Side-chain replacements in a minibinder against Urinicoccus adenosylcobinamide kinase

The site on this kinase poses a problem of mixed chemistry. Charged side chains and exposed backbone groups lie close to nonpolar patches, so a binder must cover hydrocarbon surface while making up for the water it takes from polar neighbors. The binder here is a helical protein of 94 residues.

Target sequence: MITLITGGARSGKSSFAENLLEGKSDVTYIATSQVYDDEMKERVRQHKLRRPQEWNTWESPLKLRDCPYKTSYYLLDCLTLLTTNHTFDILKDGDHISPEMQEEIEKKIKAEIFALCQDVRKTSSHLIMVTNEVGYSIVPENHLSRVFRDIQGRINQYAAELADRAYIVICGQGVLIKG

Starting binder: HRAARRSYFKALSRYLKRLAKRAEKTKNPELRQLIAFIMLQIFEEIVEESDDDDPEEVRSIFREIYRAAREVSDEDDEIVDELRDLVSDYLADR

Here is the predicted structure of the unmutated complex.
Amino acid sequence: MITLITGGARSGKSSFAENLLEGKSDVTYIATSQVYDDEMKERVRQHKLRRPQEWNTWESPLKLRDCPYKTSYYLLDCLTLLTTNHTFDILKDGDHISPEMQEEIEKKIKAEIFALCQDVRKTSSHLIMVTNEVGYSIVPENHLSRVFRDIQGRINQYAAELADRAYIVICGQGVLIKG
Amino acid sequence: HRAARRSYFKALSRYLKRLAKRAEKTKNPELRQLIAFIMLQIFEEIVEESDDDDPEEVRSIFREIYRAAREVSDEDDEIVDELRDLVSDYLADR
Repeated sequence: MITLITGGARSGKSSFAENLLEGKSDVTYIATSQVYDDEMKERVRQHKLRRPQEWNTWESPLKLRDCPYKTSYYLLDCLTLLTTNHTFDILKDGDHISPEMQEEIEKKIKAEIFALCQDVRKTSSHLIMVTNEVGYSIVPENHLSRVFRDIQGRINQYAAELADRAYIVICGQGVLIKG
Repeated sequence: HRAARRSYFKALSRYLKRLAKRAEKTKNPELRQLIAFIMLQIFEEIVEESDDDDPEEVRSIFREIYRAAREVSDEDDEIVDELRDLVSDYLADR
């Protein structure tokens, strides 16, 4: 079972996603926000060793394939940070994203999402993916910000195509838009 | 369950700090605007969760973000100004 949860800023989408997993302990949290100093890496490592009833945490800023944990539930939070990480990985310090670069960024992200979704279906587990509708906010007129908005929109569409259910969260309320 | 949510916000806050530092150091105005746009998305998520029960740790992170945004501000960057105003409004309410 694959569920996508999207929404604009301040929609309540993260709380909605967590409520779907309330009371579950066999969960892997996929954190795409990893770029640590050495102190944070050590704290996370120690936490994993001491959590028999806590969620597993997999810190993977670029990869979603080959998750080291086998659990009934997976929470990916979030696709926006995953998109950010892949964009900066290719853009580096540049000031322009060509159509070819954009296609490369999107292809890499889609391949990782697809691989994760395949693994979830093979094991009959449940995946919740959280993303943002970044175009609902003020989008700067500059090139990089507009291309990033477009990339995120296309990634959200792809994730929704793979999902069995999709929700948009508006005013703290989940509205089923697929499934 | 609360422990996982708390760890999530700490991770978001640390990611936001790294973005602020990159925006501060770059001389590329295109990249700076993109970073500020992404920071705005993340900041809005953090503020939503902290409206009524703001931990002191989150407040400290907001002060660091505000400081970083002030140091970048002299470029007439509309998104950086918006981020700075939102952080300043939040801190003033506390």

All structures are computer models, and every outcome is a prediction from scoring them, not a measurement. Each step makes three replacements in the incumbent, the best design so far, and is compared with it.

Step 1 makes S7Y, Y8R and K10R in the binder's first helix. Y8 rests against target Y29 and D77 and hydrogen-bonds to the latter, while S7 and K10 have no stable partners. Predicted affinity rises, and all three replacements enter the incumbent. Y7 lies against target Y29, A31, T57 and E59, hydrogen-bonding to E59. R8 forms a salt bridge with target D77 and a hydrogen bond to S14; position 10 stays unengaged. The pair plausibly preserves aromatic contact while adding a complementary charge, although neither is tested alone.

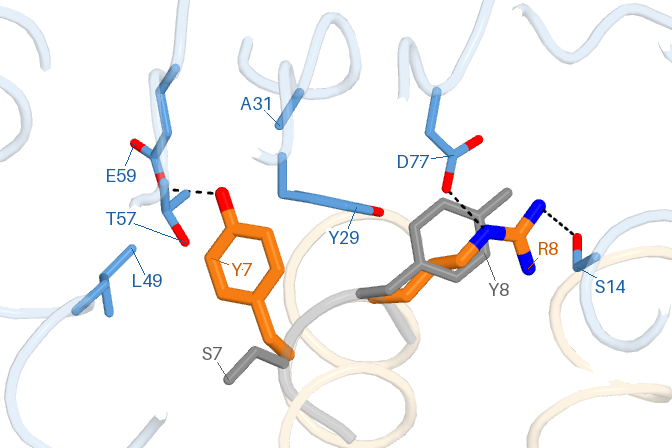
S7Y and Y8R near target S14, Y29, E59 and D77, with old side chains gray, new ones orange and target residues blue. These views use one predicted model apiece and draw its polar contacts as dashes; the text follows the consensus of the predictions, so the two can differ.

Step 2 combines Y7L, L19I and E48D. Y7 holds the contacts just described, L19 touches target F88, and E48, in the second helix, meets target R10 and the G12 backbone. The design scores level with the incumbent. L7 retains only target Y29, I19 grazes F88, and D48 bonds to the target's R10 backbone. The tyrosine's hydrogen bond appears dispensable.

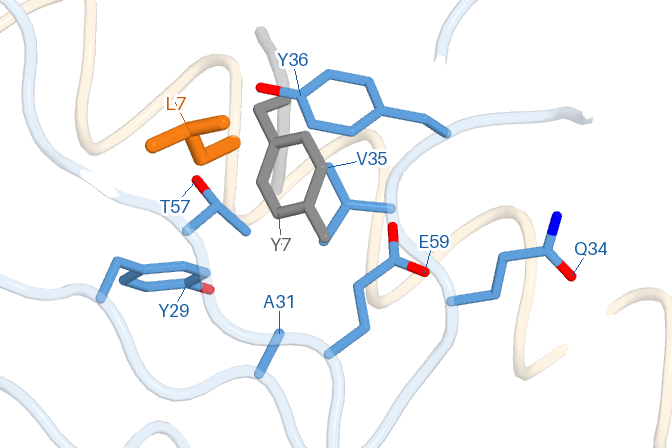
Y7L near target Y29, A31, T57 and E59.

Step 3 brings Y7D, F37W and E44F. Besides Y7, this replaces two second-helix residues: F37, against target V139, P140, S145 and F148, and E44, against target A9. Predicted affinity is essentially unchanged. D7 has no lasting contact, W37 covers much of the same patch and hydrogen-bonds to target S137, and F44 reaches target A9 and R10. Position 37 seems to have room for a larger ring, though gains and losses may cancel.

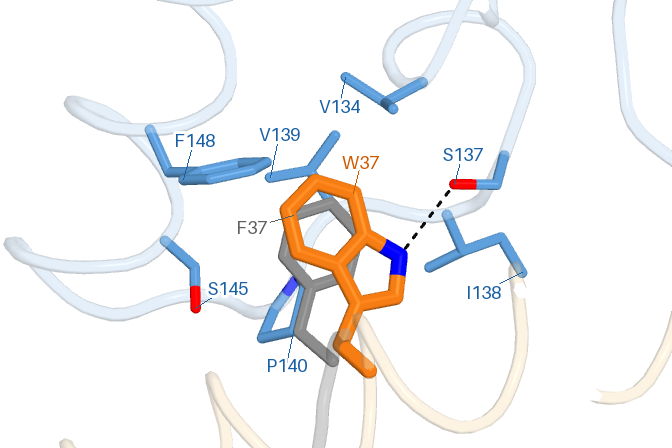
F37W among target V134, S137, P140, S145 and F148.

Step 4 makes L31K, L34I and E45R, all in the second helix. Both leucines touch target F88 and L144, with L31 also reaching D93 and L34 reaching F148. E45 pairs with target K13 and hydrogen-bonds to N132. Predicted affinity falls sharply. K31 leaves F88 and L144 for the target's K92 and G94 backbone, I34 loses F148, and R45 trades K13 for D77, which is also the partner of binder R8. Thinner nonpolar contact and the reversed charge could both contribute.

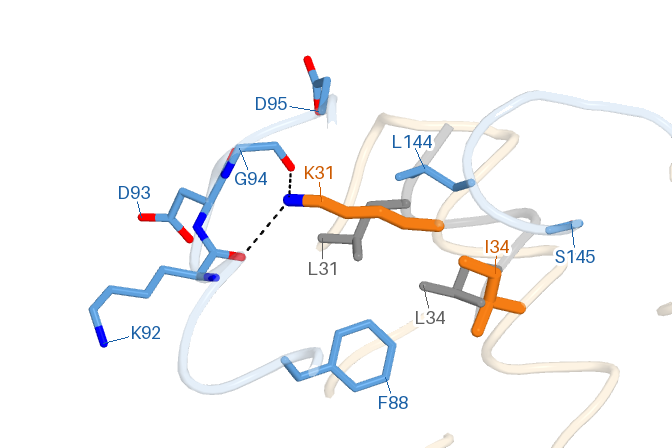
L31K and L34I near target F88, K92, G94 and L144.

In step 5 the replacements are I38V, E48L and E49D. I38 sits against target T84, F88 and F148, E48 meets target R10 and G12, and E49 only brushes target S14. The result scores about the same as the incumbent. V38 loses F88 but keeps the other two, L48 still touches target R10, and D49 is unengaged. An acid at 48 is apparently optional.

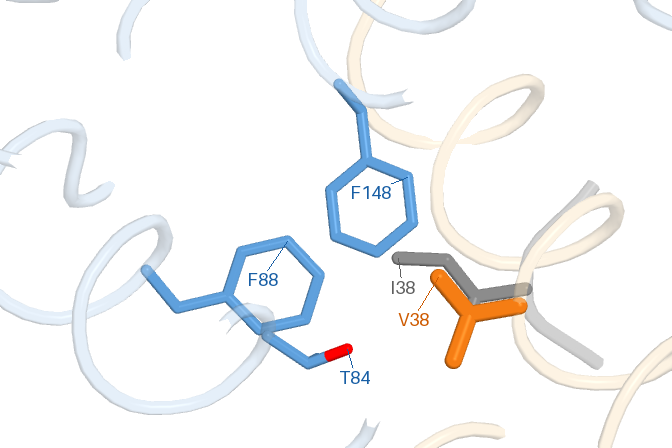
I38V beside target T84, F88 and F148.

Step 6 introduces Y15E, L31N and E64N. Y15, in the first helix, spans target S33, Q34, V35 and L81 and hydrogen-bonds to N85. L31 covers target F88 and L144, while E64 has no regular partner. This variant scores below the incumbent. E15 keeps only S33 and L81, and N31, like the earlier lysine, turns to the target's loop backbone. Polar groups probably make poor substitutes for hydrocarbon at one or both positions.

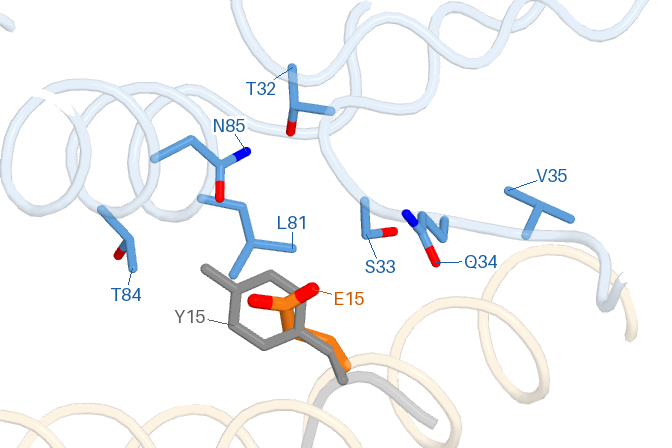
Y15E near target S33, Q34, V35, L81 and N85.

Step 7 makes L19M, E44A and V47Y. L19 contacts target F88, E44 contacts A9, and V47 just reaches the target's R10. Predicted affinity holds steady. M19 and A44 keep the same partners, and Y47 settles against that arginine, suggesting that these positions accept varied shapes.

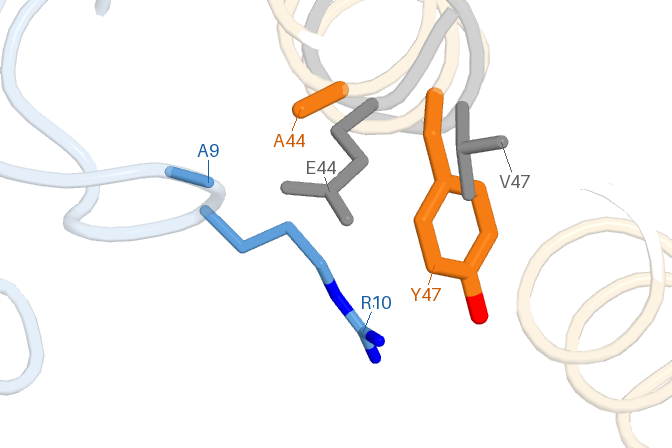
E44A and V47Y beside target A9 and R10.

Step 8 combines Y15K, L19I and F37E, replacing the rings against target L81 and F148 and the leucine against F88. The design scores far below the incumbent. The model cannot place the binder reliably, so no new contacts can be described. Since L19I was tolerated in step 2, the likelier cause is putting charges where two aromatic rings covered nonpolar surface.

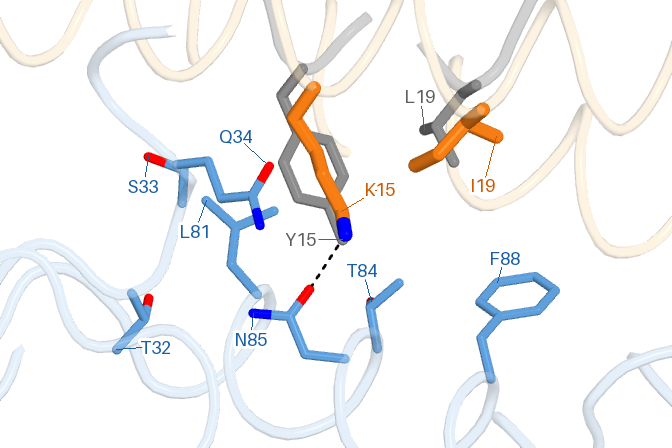
Y15K and L19I, with target S33, L81, N85 and F88.

Step 9 brings A11L, E30L and F37M. A11 grazes target S33 and Q34, and F37 occupies the patch around target P140. E30, early in the second helix, hydrogen-bonds to target N142 and the backbone of H143 and L144. Predicted affinity falls. L11 touches target L49, L30 loses those hydrogen bonds, and M37 keeps its patch apart from S145. Leucine may suit the polar surroundings of position 30 poorly, or methionine may fill less well than a ring.

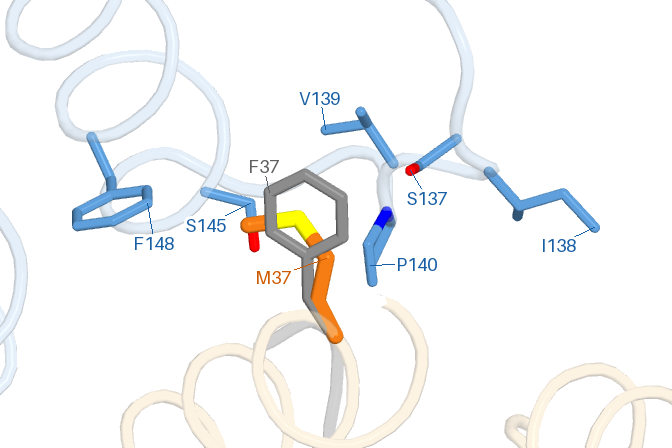
F37M near target V139, P140, S145 and F148.

Step 10 makes R14H, R18A and L31I. R14 skims target Q34 and E59, R18 touches target V35 and M40 and pairs with D37, and L31 meets target F88, D93 and L144. There is no clear change in predicted affinity. H14 and A18 make no persistent contacts, and I31 only brushes target L91, G94 and L144. Because isoleucine also loses F88, staying nonpolar may matter more at 31 than that particular contact.

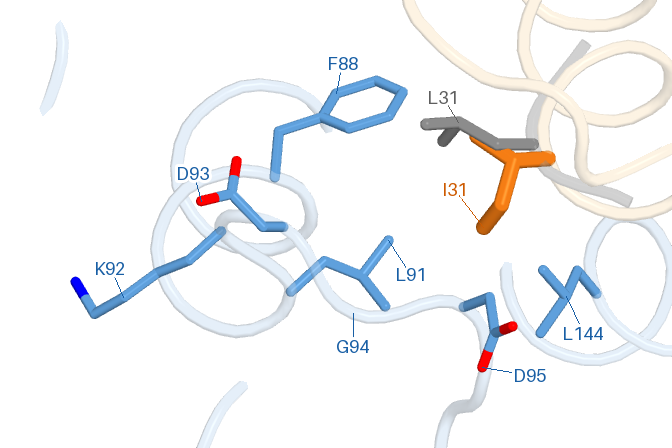
L31I near target F88, L91, G94 and L144.

In step 11 the replacements are L34F, E78K and E82D. L34 lies against target F88, L144 and F148, while the two glutamates, in the fourth helix, graze target I138. The variant scores on a par with the incumbent. F34 adds target T87, L91 and S145, and K78 and D82 are unengaged. The larger ring fits, but the contacts do not explain why it brings no net benefit.

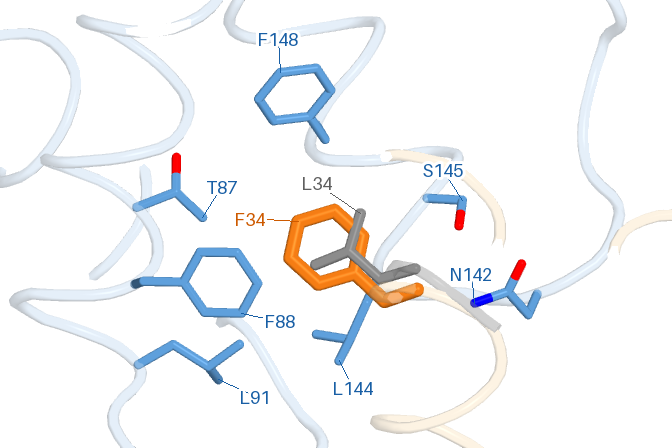
L34F among target T87, F88, L91, L144 and F148.

Step 12 introduces H1S, A4L and F37Y. H1 touches target W55, A4 has no stable partner, and F37 rests against target V139, P140, S145 and F148. Predicted affinity rises, and this design becomes the incumbent. S1 hydrogen-bonds to target E18, and L4 reaches target E18, Y29 and W55. Y37 keeps P140, S145 and F148 while bonding to the target's V134 backbone. Added nonpolar contact and new hydrogen bonds may share the credit.

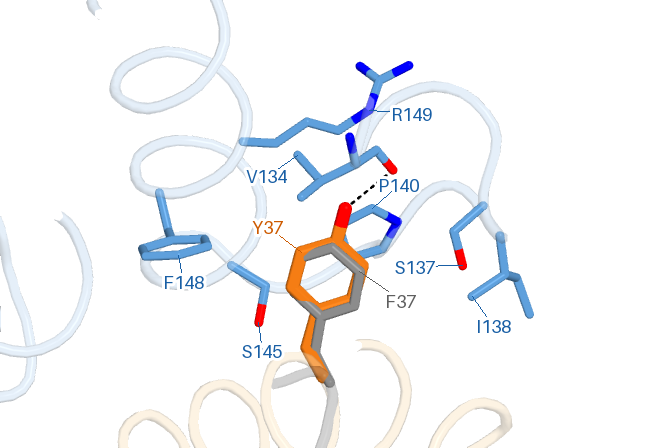
F37Y near target V134, P140, S145 and F148.

Step 13 makes T26S, E30S and R94Q. T26, in a loop, hydrogen-bonds to target D93, E30 bonds to target residues 142 to 144, and R94 has no regular partner. The design scores much like the new incumbent. S26 and Q94 are unengaged, and S30 touches target D95 and L144 without the glutamate's bonds. Losing those bonds is therefore unlikely to explain step 9 by itself.

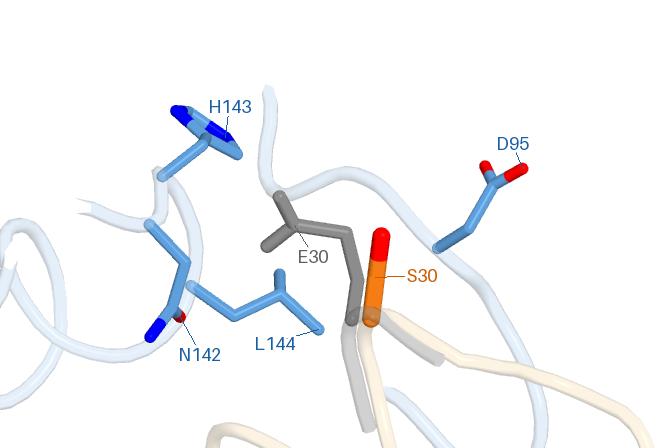
E30S near target D95, N142, H143 and L144.

Step 14 combines Y7A, R8H and L40Q. Y7 contacts target Y29 and E59, R8 engages target S14 and D77, and L40 skims target S137 and I138. Predicted affinity falls. A7 and Q40 have no lasting contacts, and H8 keeps a hydrogen bond to D77 without the salt bridge. As Y7 was replaceable in steps 2 and 3, the missing positive charge at 8 is the leading suspect, although binder S1 and Y37 also lose hydrogen bonds.

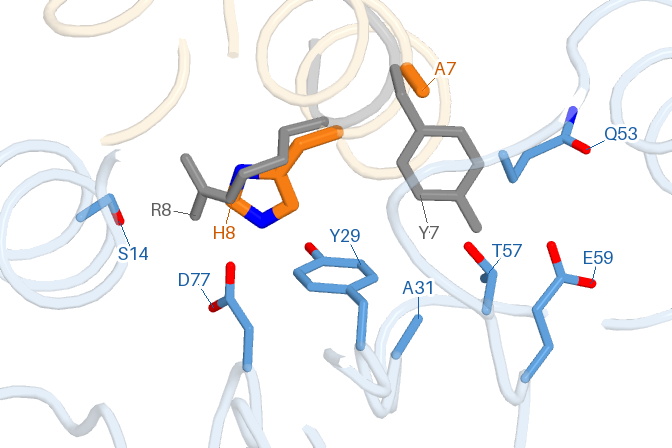
R8H and Y7A near target S14, Y29, E59 and D77.

Step 15 brings L19M, E30S and E48Q, at residues touching target F88, the region around N142, and R10 and G12, respectively. Predicted affinity stays about level. M19 keeps F88, S30 again meets D95 and L144, and Q48 keeps target R10, consistent with the tolerance already seen at these positions.

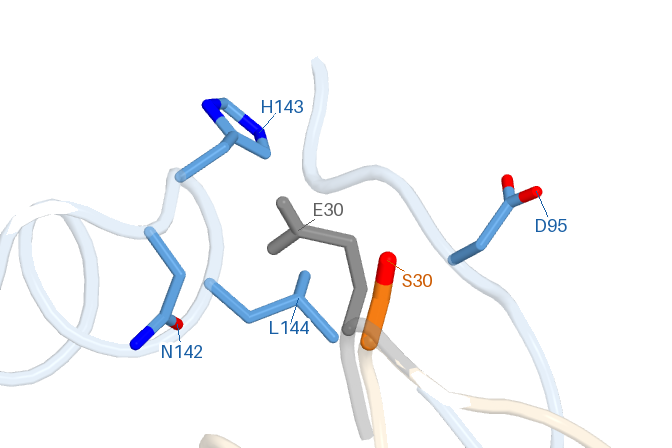
E30S beside target D95 and residues 142 to 144.

Step 16 makes R18E, R22M and N28L. R18 touches target V35 and lies near the like-charged R43. R22 meets target F88 and the K92 backbone, and N28, in a loop, bonds to the backbone of target D93 and G94. The variant scores alongside the incumbent. E18 of the binder is unengaged, M22 keeps F88, and L28 lies along target residues 93 to 95. The lost hydrogen bonds may be worth little more than bonds to water.

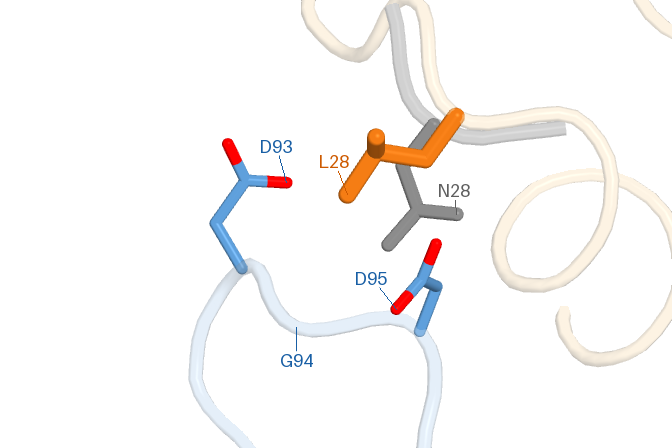
N28L beside target D93, G94 and D95.

The best design overall is that of step 12, carrying H1S, A4L, S7Y, Y8R, K10R and F37Y. Its predicted affinity is far above that of the start, and its interface is modelled with confidence.

Final binder: SRALRRYRFRALSRYLKRLAKRAEKTKNPELRQLIAYIMLQIFEEIVEESDDDDPEEVRSIFREIYRAAREVSDEDDEIVDELRDLVSDYLADR

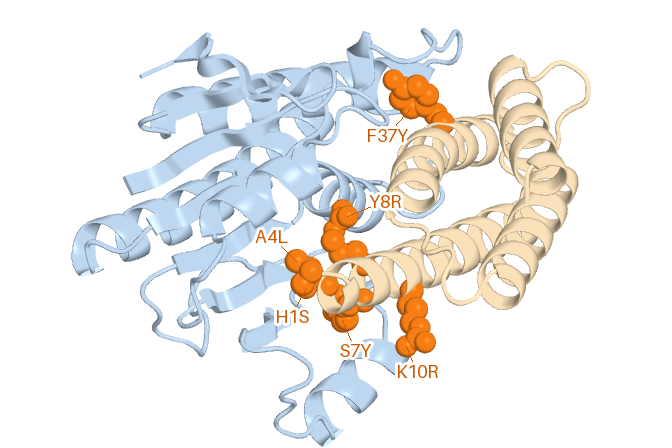
The final complex, with the target pale blue, the binder pale orange and side chains that differ from the start as orange spheres.

The predictions favor an interface carried by the binder's first two helices. They favor an aromatic ring at 37, against target P140 and F148, and tyrosine at 15, between target V35, L81 and N85. Nonpolar side chains suit 31, 34 and 38, around target F88, L144 and F148. The best design also sets arginine at 8 against target D77, glutamate at 45 against K13, and leucine at 4 and tyrosine at 7 against Y29, though position 7 tolerates other residues. Positions 18, 19, 44 and 48 are permissive, and 30 accepts glutamate or serine. Because replacements came in groups, the cautions are inferences: avoid charges at 15 and 37, polar side chains at 31, charge reversal at 45, and giving up the salt bridge at 8.